Scientist: How can a small helical binder cover a site where greasy side chains and backbone lie among charged groups? The target is a DUF1579 domain-containing protein: MLAFIAALVLTAQAASQKSALDFWVGSWDVYSGKDLDGHDMVEKSLDGNAITERWKGVSPGDEGMSLFYYRPFLGSWKQVWVTPVGMYKEKESELVPGGIRFTGKAFGPKGRTIDDRTTLTLNPDGTVRQVIERSKDGGKTWEVGYDAIYRRSKG

Our first working design is this 64-residue minibinder: MEIELPDDLSEDAKRLIRELARLIEANGLPPPGKSMLWFVQFWLELDGSLEEFYAFYARANRAR

The predicted pose of the binder on its target:
């Protein structure tokens, strides 16, 4: 039983992480409850090996940028998020039910870190939920700090 | 003060955010939205200076 029994393996390998951010590509108005928080532009480039995010919030100075790059060897994304001040984040992806989660660290201006994870899930109506959590105990417990809904911009 | 803060913040962080809110109001700057308040929580939990953040916020407001 035979060479090709081998193995045809169900390497469906759970849906490729490379396409797992595709639902988030686009122009978004972002809400906490009923309050508009800002606008997020998410663009795919380099044959799907890169995704960029540009955040512009409603408050003065509320902006930031991400580069997401796909690592074929690891089968996952790396994200860097940078801001106008000395706080930044570096995170790596994993698939979750209905979406993708980025887990890693936020870095302060003096080198202190806190664990941070962002979960993006696609809702049936085409909106995207973003939940950002922090952990102060090495990932044993997580506290929700930001829970928002992305609605596609019309324009 | 009309700022509601998450219960999970340290008392020090809550105090500093309320102090920042007072500085913003006293100087006629726009109140921060919820996304910015979430950013400020990270900034303070990560040992960021309240004074440096205020200066940045005021500068960013003038640039608008």
């Amino acid at each position: 039983m035979l060479a090709f029994i081998a193995a045809l393996v169900l390497t469906a390998q759970a849906a490729s992480q490379k396409s797992a951010l595709d639902f988030w590509v686009g122009s978004w108005d972002v809400y906490s409850g009923k309050d508009l928080d800002g606008h997020d532009m998410v663009e795919k480039s380099l044959d799907g090996n890169a995704i960029t995010e540009r955040w512009k919030g409603v408050s003065p100075g509320d902006e930031g940028m991400s580069l997401f790059y796909y690592r074929p060897f690891l089968g996952s994304w790396k994200q860097v998020w940078v801001t106008p001040v000395g706080m930044y984040k570096e995170k790596e992806s994993e698939l979750v039910p209905g979406g993708i989660r980025f887990t890693g660290k936020a870095f302060g201006p003096k080198g202190r870190t806190i664990d941070d994870r962002t979960t993006l899930t696609l809702n049936p109506d085409g909106t995207v939920r973003q939940v950002i959590e922090r952990s102060k105990d090495g990932g044993k417990t997580w506290e929700v700090g930001y829970d928002a809904i992305y609605r596609r911009s019309k324009g | 003060m009309e700022i509601e803060l998450p219960d999970d913040l340290s008392e020090d962080a809550k105090r500093l955010i309320r102090e920042l809110a007072r500085l913003i109001e006293a100087n006629g700057l726009p109140p921060p939205g919820k996304s910015m308040l979430w950013f400020v929580q990270f900034w303070l939990e990560l040992d960021g200076s309240l004074e440096e953040f205020y200066a940045f916020y005021a500068r960013a407001n003038r640039a608008r």

Colleague: It has to bury nonpolar surface without stranding charges. Every structure and outcome here is computed, with no laboratory measurement behind it.

Scientist: Binder Trp38 rests on target Ile132, Gly145 and Tyr146, binder Leu46 on the target's Ala106–Ile114 stretch, and binder Gly48 grazes target Pro109. Are p.Trp38Asp, p.Leu46Ile and p.Gly48Pro together a help, a hindrance or neither?

Colleague: A large predicted hindrance. No reliable pose emerges, so contacts cannot explain it, though aspartate on a nonpolar patch is plausibly costly.

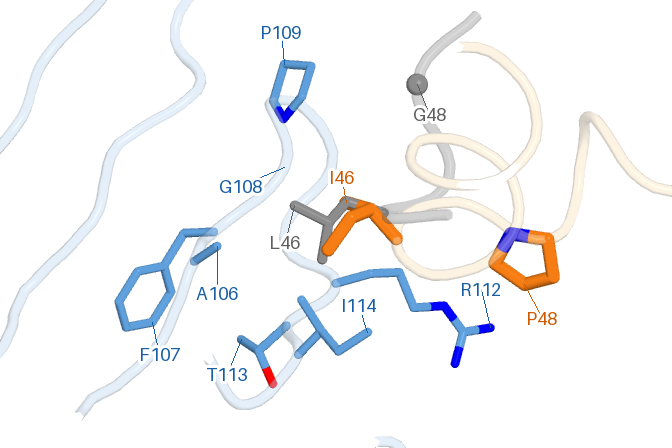
Edits p.Leu46Ile and p.Gly48Pro near target Ala106, Pro109 and Ile114, with old side chains gray, new ones orange and target residues blue. The close-ups each come from a single predicted structure, whose polar contacts are dashed; the text goes by what most predictions agree on, which may be fewer bonds.

Scientist: Binder Phe39 lies against target Thr83, Val85 and Met87. Does binding go down after p.Trp38Phe, p.Phe39His and p.Gly48Ile?

Colleague: Yes, predicted binding falls sharply. Phe38 misses target Ile132, His39 only brushes target Asp62, and Ile48 meets target Val85 and Pro109. Reduced helix packing or a disturbed loop could be responsible.

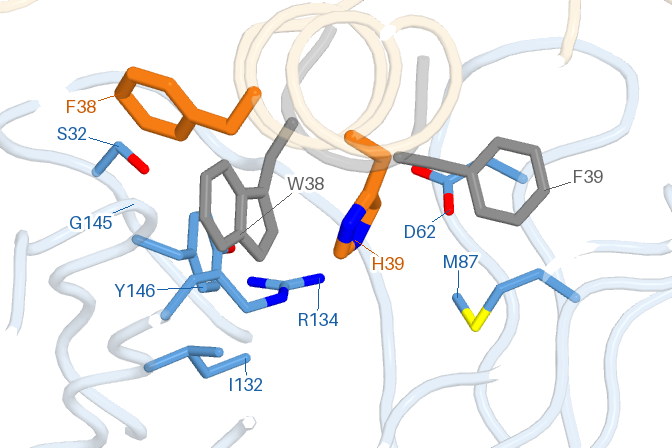
Edits p.Trp38Phe and p.Phe39His near target Asp62, Met87, Ile132 and Tyr146.

Scientist: Binder Asp8 pairs with target Arg134 and touches Glu143, while binder Ala60 meets target Pro60. Is binding impaired by p.Asp8Tyr and p.Ala60Val?

Colleague: Yes, impaired in the prediction. Tyr8 hydrogen-bonds to target Gly145's backbone and Val60 stays on target Pro60. The new bond may not repay the lost salt bridge.

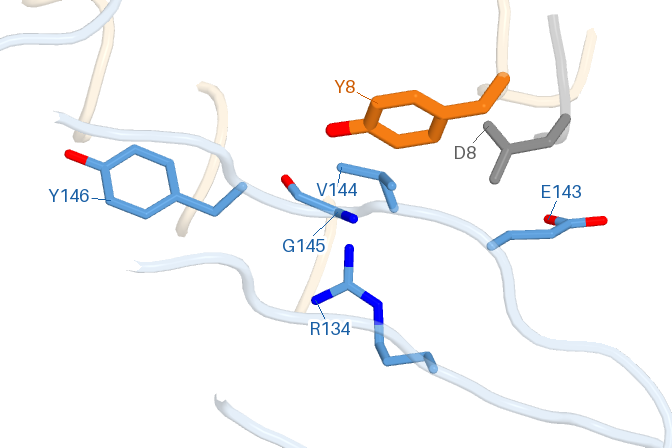
Edit p.Asp8Tyr near target Arg134, Glu143 and Gly145.

Scientist: Binder Pro31, in a loop, skims target Ser59. What is your verdict on p.Pro31Ile, p.Leu46Phe and p.Ala60Val?

Colleague: A major computed hindrance. Phe46 adds target Phe107 and Pro109, but binder Asp8 loses its salt bridge. The bulkier ring may shift how the binder sits.

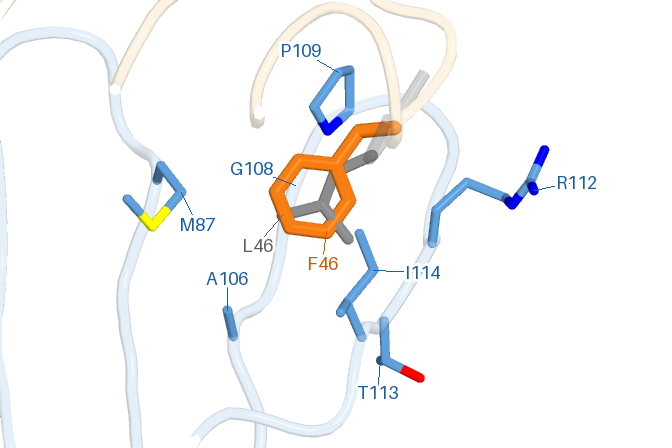
Edit p.Leu46Phe near target Ala106, Pro109 and Ile114.

Scientist: Binder Asn61 also touches target Pro60. Does binding drop with p.Trp38His and p.Asn61Met?

Colleague: Yes, it is predicted to drop steeply. Met61 keeps that contact, but His38 hardly reaches target Gly145. A smaller, polar ring probably covers these strands poorly.

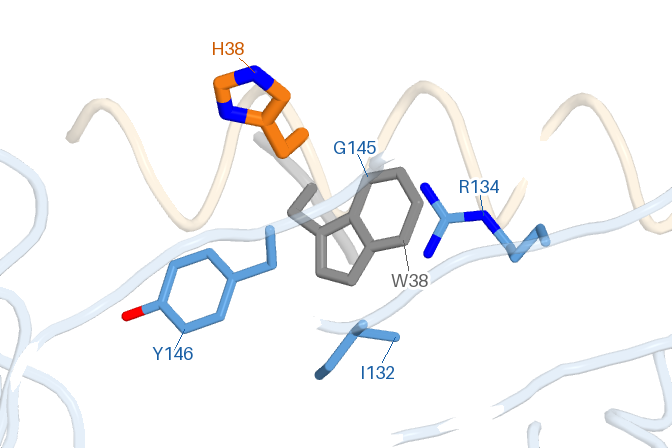
Edit p.Trp38His near target Ile132, Gly145 and Tyr146.

Scientist: Binder Gln41 hydrogen-bonds to target Arg134, and binder Asp47 leans on target Arg112. Do p.Gln41Asn, p.Leu46Trp and p.Asp47Tyr impair binding?

Colleague: Yes, severely, as modelled. There is no trustworthy pose to interpret, so crowding by two large neighbouring rings is only a guess.

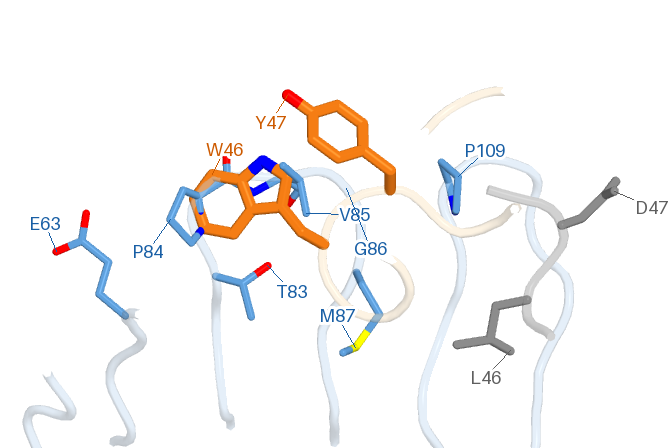
Edits p.Leu46Trp and p.Asp47Tyr laid onto the earlier design's pose, near target Val85, Met87 and Pro109.

Scientist: Binder Ser35 hydrogen-bonds to target Asp62. In the binder's third helix, Phe56 covers target Gly61, Pro84 and Val85, and Tyr57 meets target Pro60. Do p.Ser35Thr, p.Phe56Leu and p.Tyr57Phe help or hinder?

Colleague: They hinder predicted binding. Thr35 keeps the bond and adds target Trp55, and Phe57 retains its contact, but Leu56 loses target Gly61. Leucine may be too small to span both target loops.

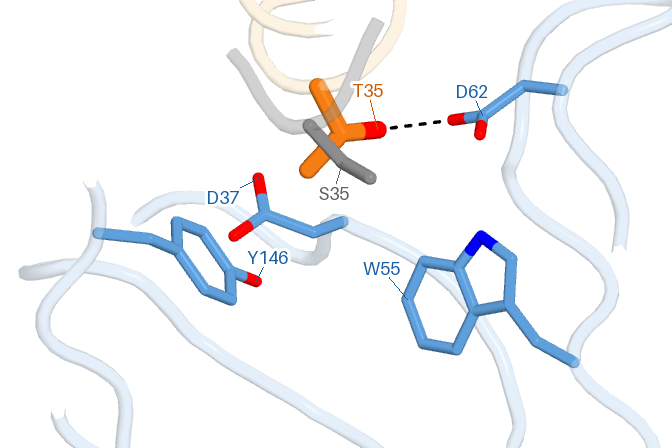
Edit p.Ser35Thr near target Asp37, Trp55, Asp62 and Tyr146.

Scientist: Revisiting the contacts with target Arg112 and those loops, does binding fall after p.Asp47Asn and p.Phe56Gln?

Colleague: Yes, the computed fall is large. Asn47 still touches target Arg112, while Gln56 loses target Gly61. An amide probably suits the remaining proline and valine poorly, though the lost charge could matter too.

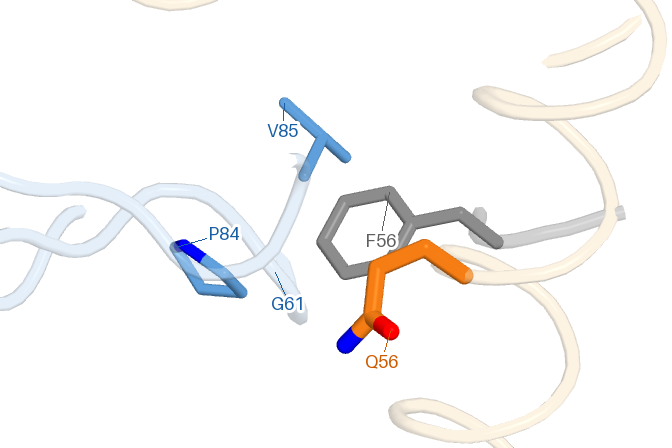
Edit p.Phe56Gln near target Gly61, Pro84 and Val85.

Scientist: Binder Leu9 just grazes target Arg134, the partner of binder Asp8. Is binding impaired by p.Asp8Lys, p.Leu9Phe and p.Trp38Phe?

Colleague: Yes, it is expected to weaken. Lys8 moves to target Val144 and Gly145, Phe9 has no stable contact, and Phe38 keeps only target Tyr146. Reversing the charge near an arginine plausibly contributes.

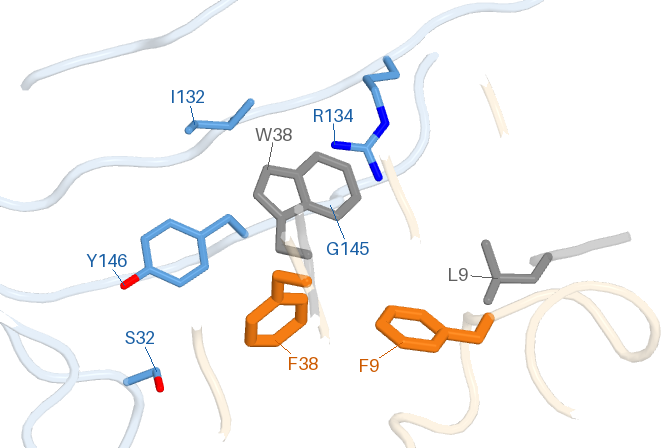
Edits p.Trp38Phe and p.Leu9Phe near target Ile132, Arg134 and Tyr146.

Scientist: The working design still has Trp38 over target Ile132 and Phe39 over target Val85. Are p.Trp38Phe and p.Phe39Thr a help, a hindrance or neither?

Colleague: A predicted help, and this variant becomes the working design. Phe38 holds target Ile132, Gly145 and Tyr146, so a phenyl ring appears sufficient. Thr39 only skims target Val85 and Met87, while binder Phe53 now reaches that valine. The contacts don't clearly explain the gain.

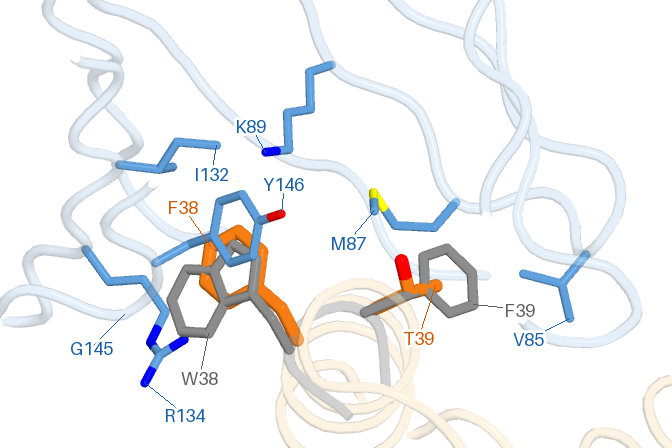
Edits p.Trp38Phe and p.Phe39Thr near target Val85, Met87, Ile132 and Tyr146.

Scientist: Binder Ser10 and Gly48 lightly touch target Lys136 and Pro109, respectively. Does binding go down with p.Ser10Tyr and p.Gly48Ile?

Colleague: Yes, far down in the prediction. Tyr10 brushes target Glu143, Ile48 rests on target Pro109, and binder Asp8 loses its salt bridge. The loop at 48 may need glycine's flexibility.

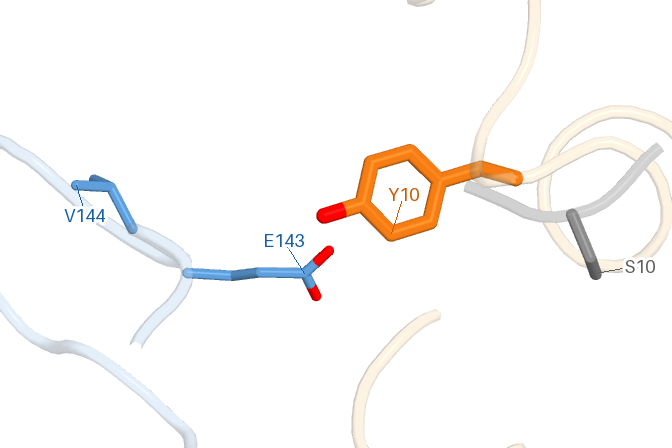
Edit p.Ser10Tyr near target Glu143 and Val144, with the old binder laid onto the new pose.

Scientist: Binder Leu46 now also touches target Phe107, and binder Phe56 still spans its two target loops. Do p.Leu46Phe and p.Phe56Ser impair binding?

Colleague: Yes, modelled binding suffers greatly. Phe46 loses target Ala106, Phe107 and Gly108, and Ser56 scarcely reaches target Val85. Two nonpolar anchors seem to loosen together.

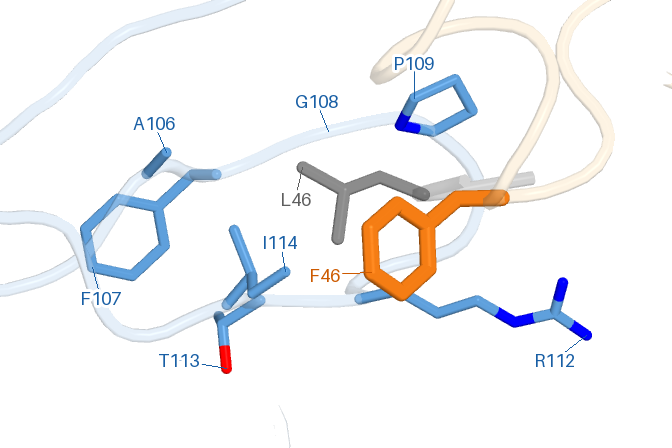
Edit p.Leu46Phe near target Ala106, Phe107, Arg112 and Ile114.

Scientist: Binder Glu45 pairs with target Lys136, and binder Arg64 lies on target Pro60. What is your verdict on p.Ser35Thr, p.Glu45Gln and p.Arg64Ile?

Colleague: A strong predicted hindrance. Thr35 again adds target Trp55 and Ile64 keeps the proline contact. Gln45 trades its salt bridge for a hydrogen bond to target Arg134, possibly a poor exchange amid positive charges.

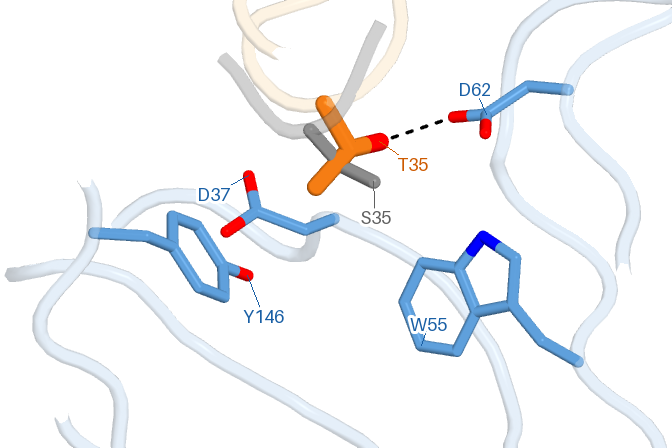
Edit p.Ser35Thr near target Asp37, Trp55 and Asp62.

Scientist: With binder Phe38 covering target Ile132, Gly145 and Tyr146, does binding decline after p.Phe38Ala and p.Arg64Gln?

Colleague: Yes, the computed decline is steep. Gln64 stays on target Pro60, but Ala38 retains only target Tyr146. A methyl group probably cannot replace the ring's surface.

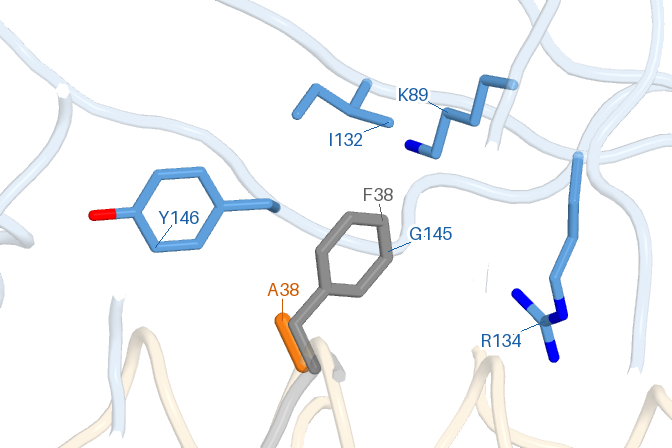
Edit p.Phe38Ala near target Ile132, Gly145 and Tyr146.

Scientist: Binder Met36 lies along target Ser59, Gly61 and Asp62. Is binding impaired by p.Met36Leu, p.Leu46Glu and p.Phe56Met?

Colleague: Yes, impaired as modelled. Leu36 loses target Gly61, Met56 loses target Val85, and Glu46 swaps its packing for a salt bridge with target Arg112. That pairing apparently cannot offset the lost nonpolar contact.

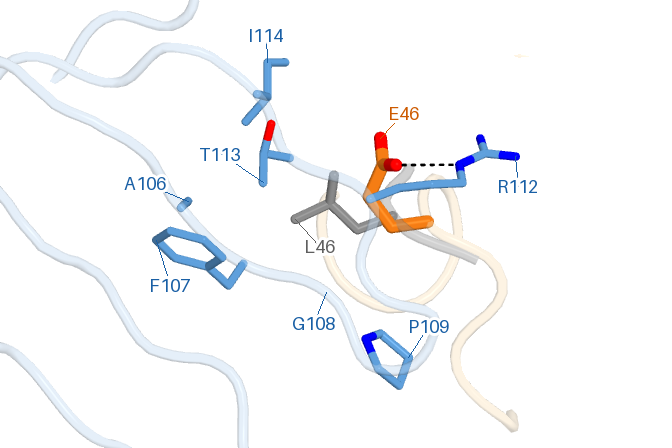
Edit p.Leu46Glu near target Ala106, Arg112 and Ile114.

Scientist: Binder Gly33's backbone hydrogen-bonds to target Ser59, and binder Gln41 still bonds to target Arg134. Do p.Gly33Arg and p.Gln41Lys help, hinder or neither?

Colleague: Neither, really, in the prediction, so the working design stays. Arg33 keeps the backbone bond, touches target Val58 and bonds to target Leu36's backbone. Lys41 finds no steady partner, so gains and losses may cancel.

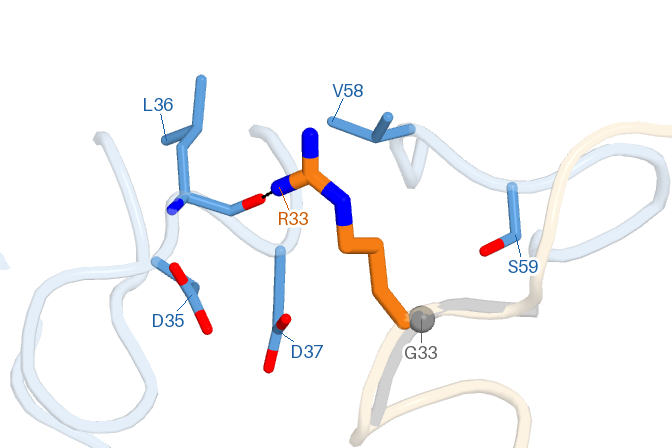
Edit p.Gly33Arg near target Leu36, Val58 and Ser59.

Scientist: Binder Phe42 sits among target Met87, Lys89, Ala106, Ile114 and Arg134, while binder Thr39 makes only glancing contact. Does binding go down after p.Thr39Phe, p.Gln41Glu and p.Phe42Tyr?

Colleague: No, predicted binding goes up instead, and all three edits are kept. Phe39 regains target Thr83, Val85 and Met87, and Glu41 forms a salt bridge with target Arg134. Tyr42 preserves the ring's packing and hydrogen-bonds to target Asp116. Each looks complementary, but none can be credited alone.

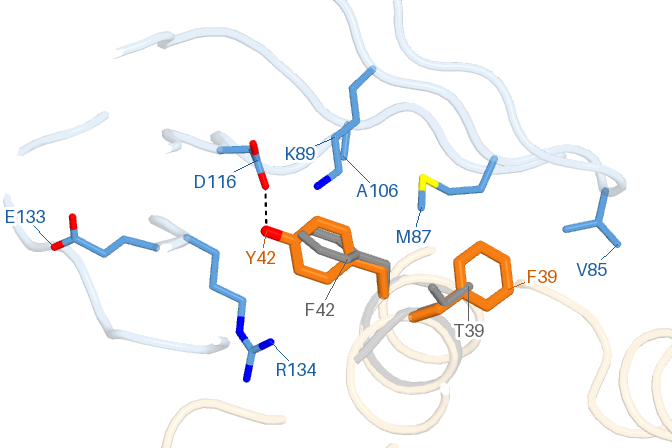
Edits p.Phe42Tyr and p.Thr39Phe near target Val85, Met87, Asp116 and Arg134.

Scientist: Which design is best overall?

Colleague: The predictions favor that last variant. With Phe39 restored, it differs from the start by p.Trp38Phe, p.Gln41Glu and p.Phe42Tyr: MEIELPDDLSEDAKRLIRELARLIEANGLPPPGKSMLFFVEYWLELDGSLEEFYAFYARANRAR

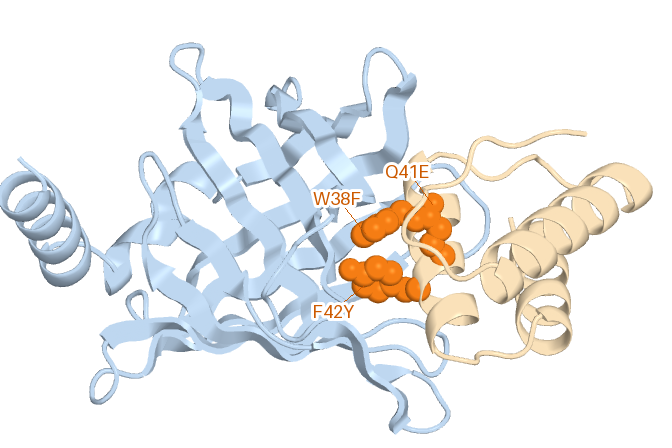
The final complex, with the target pale blue, the binder pale orange and side chains that differ from the start as orange spheres.

Scientist: What does this target want from a binder?

Colleague: The predictions favor a nonpolar face on the binder's second helix: phenylalanine or tryptophan at 38 over the strands, tyrosine at 42 reaching target Asp116, and leucine at 46. Position 39 looks more forgiving, since threonine and phenylalanine each appear in an improved variant. On the third helix, they favor Phe56 bridging the target's loops. Around this core, they favor acidic binder residues, with Asp8 and Glu41 facing target Arg134 and Glu45 facing target Lys136.

They disfavor small or polar residues at binder position 38, and replacements for binder Leu46, Gly48 or Phe56. Because every variant combines edits, each of these preferences remains an inference.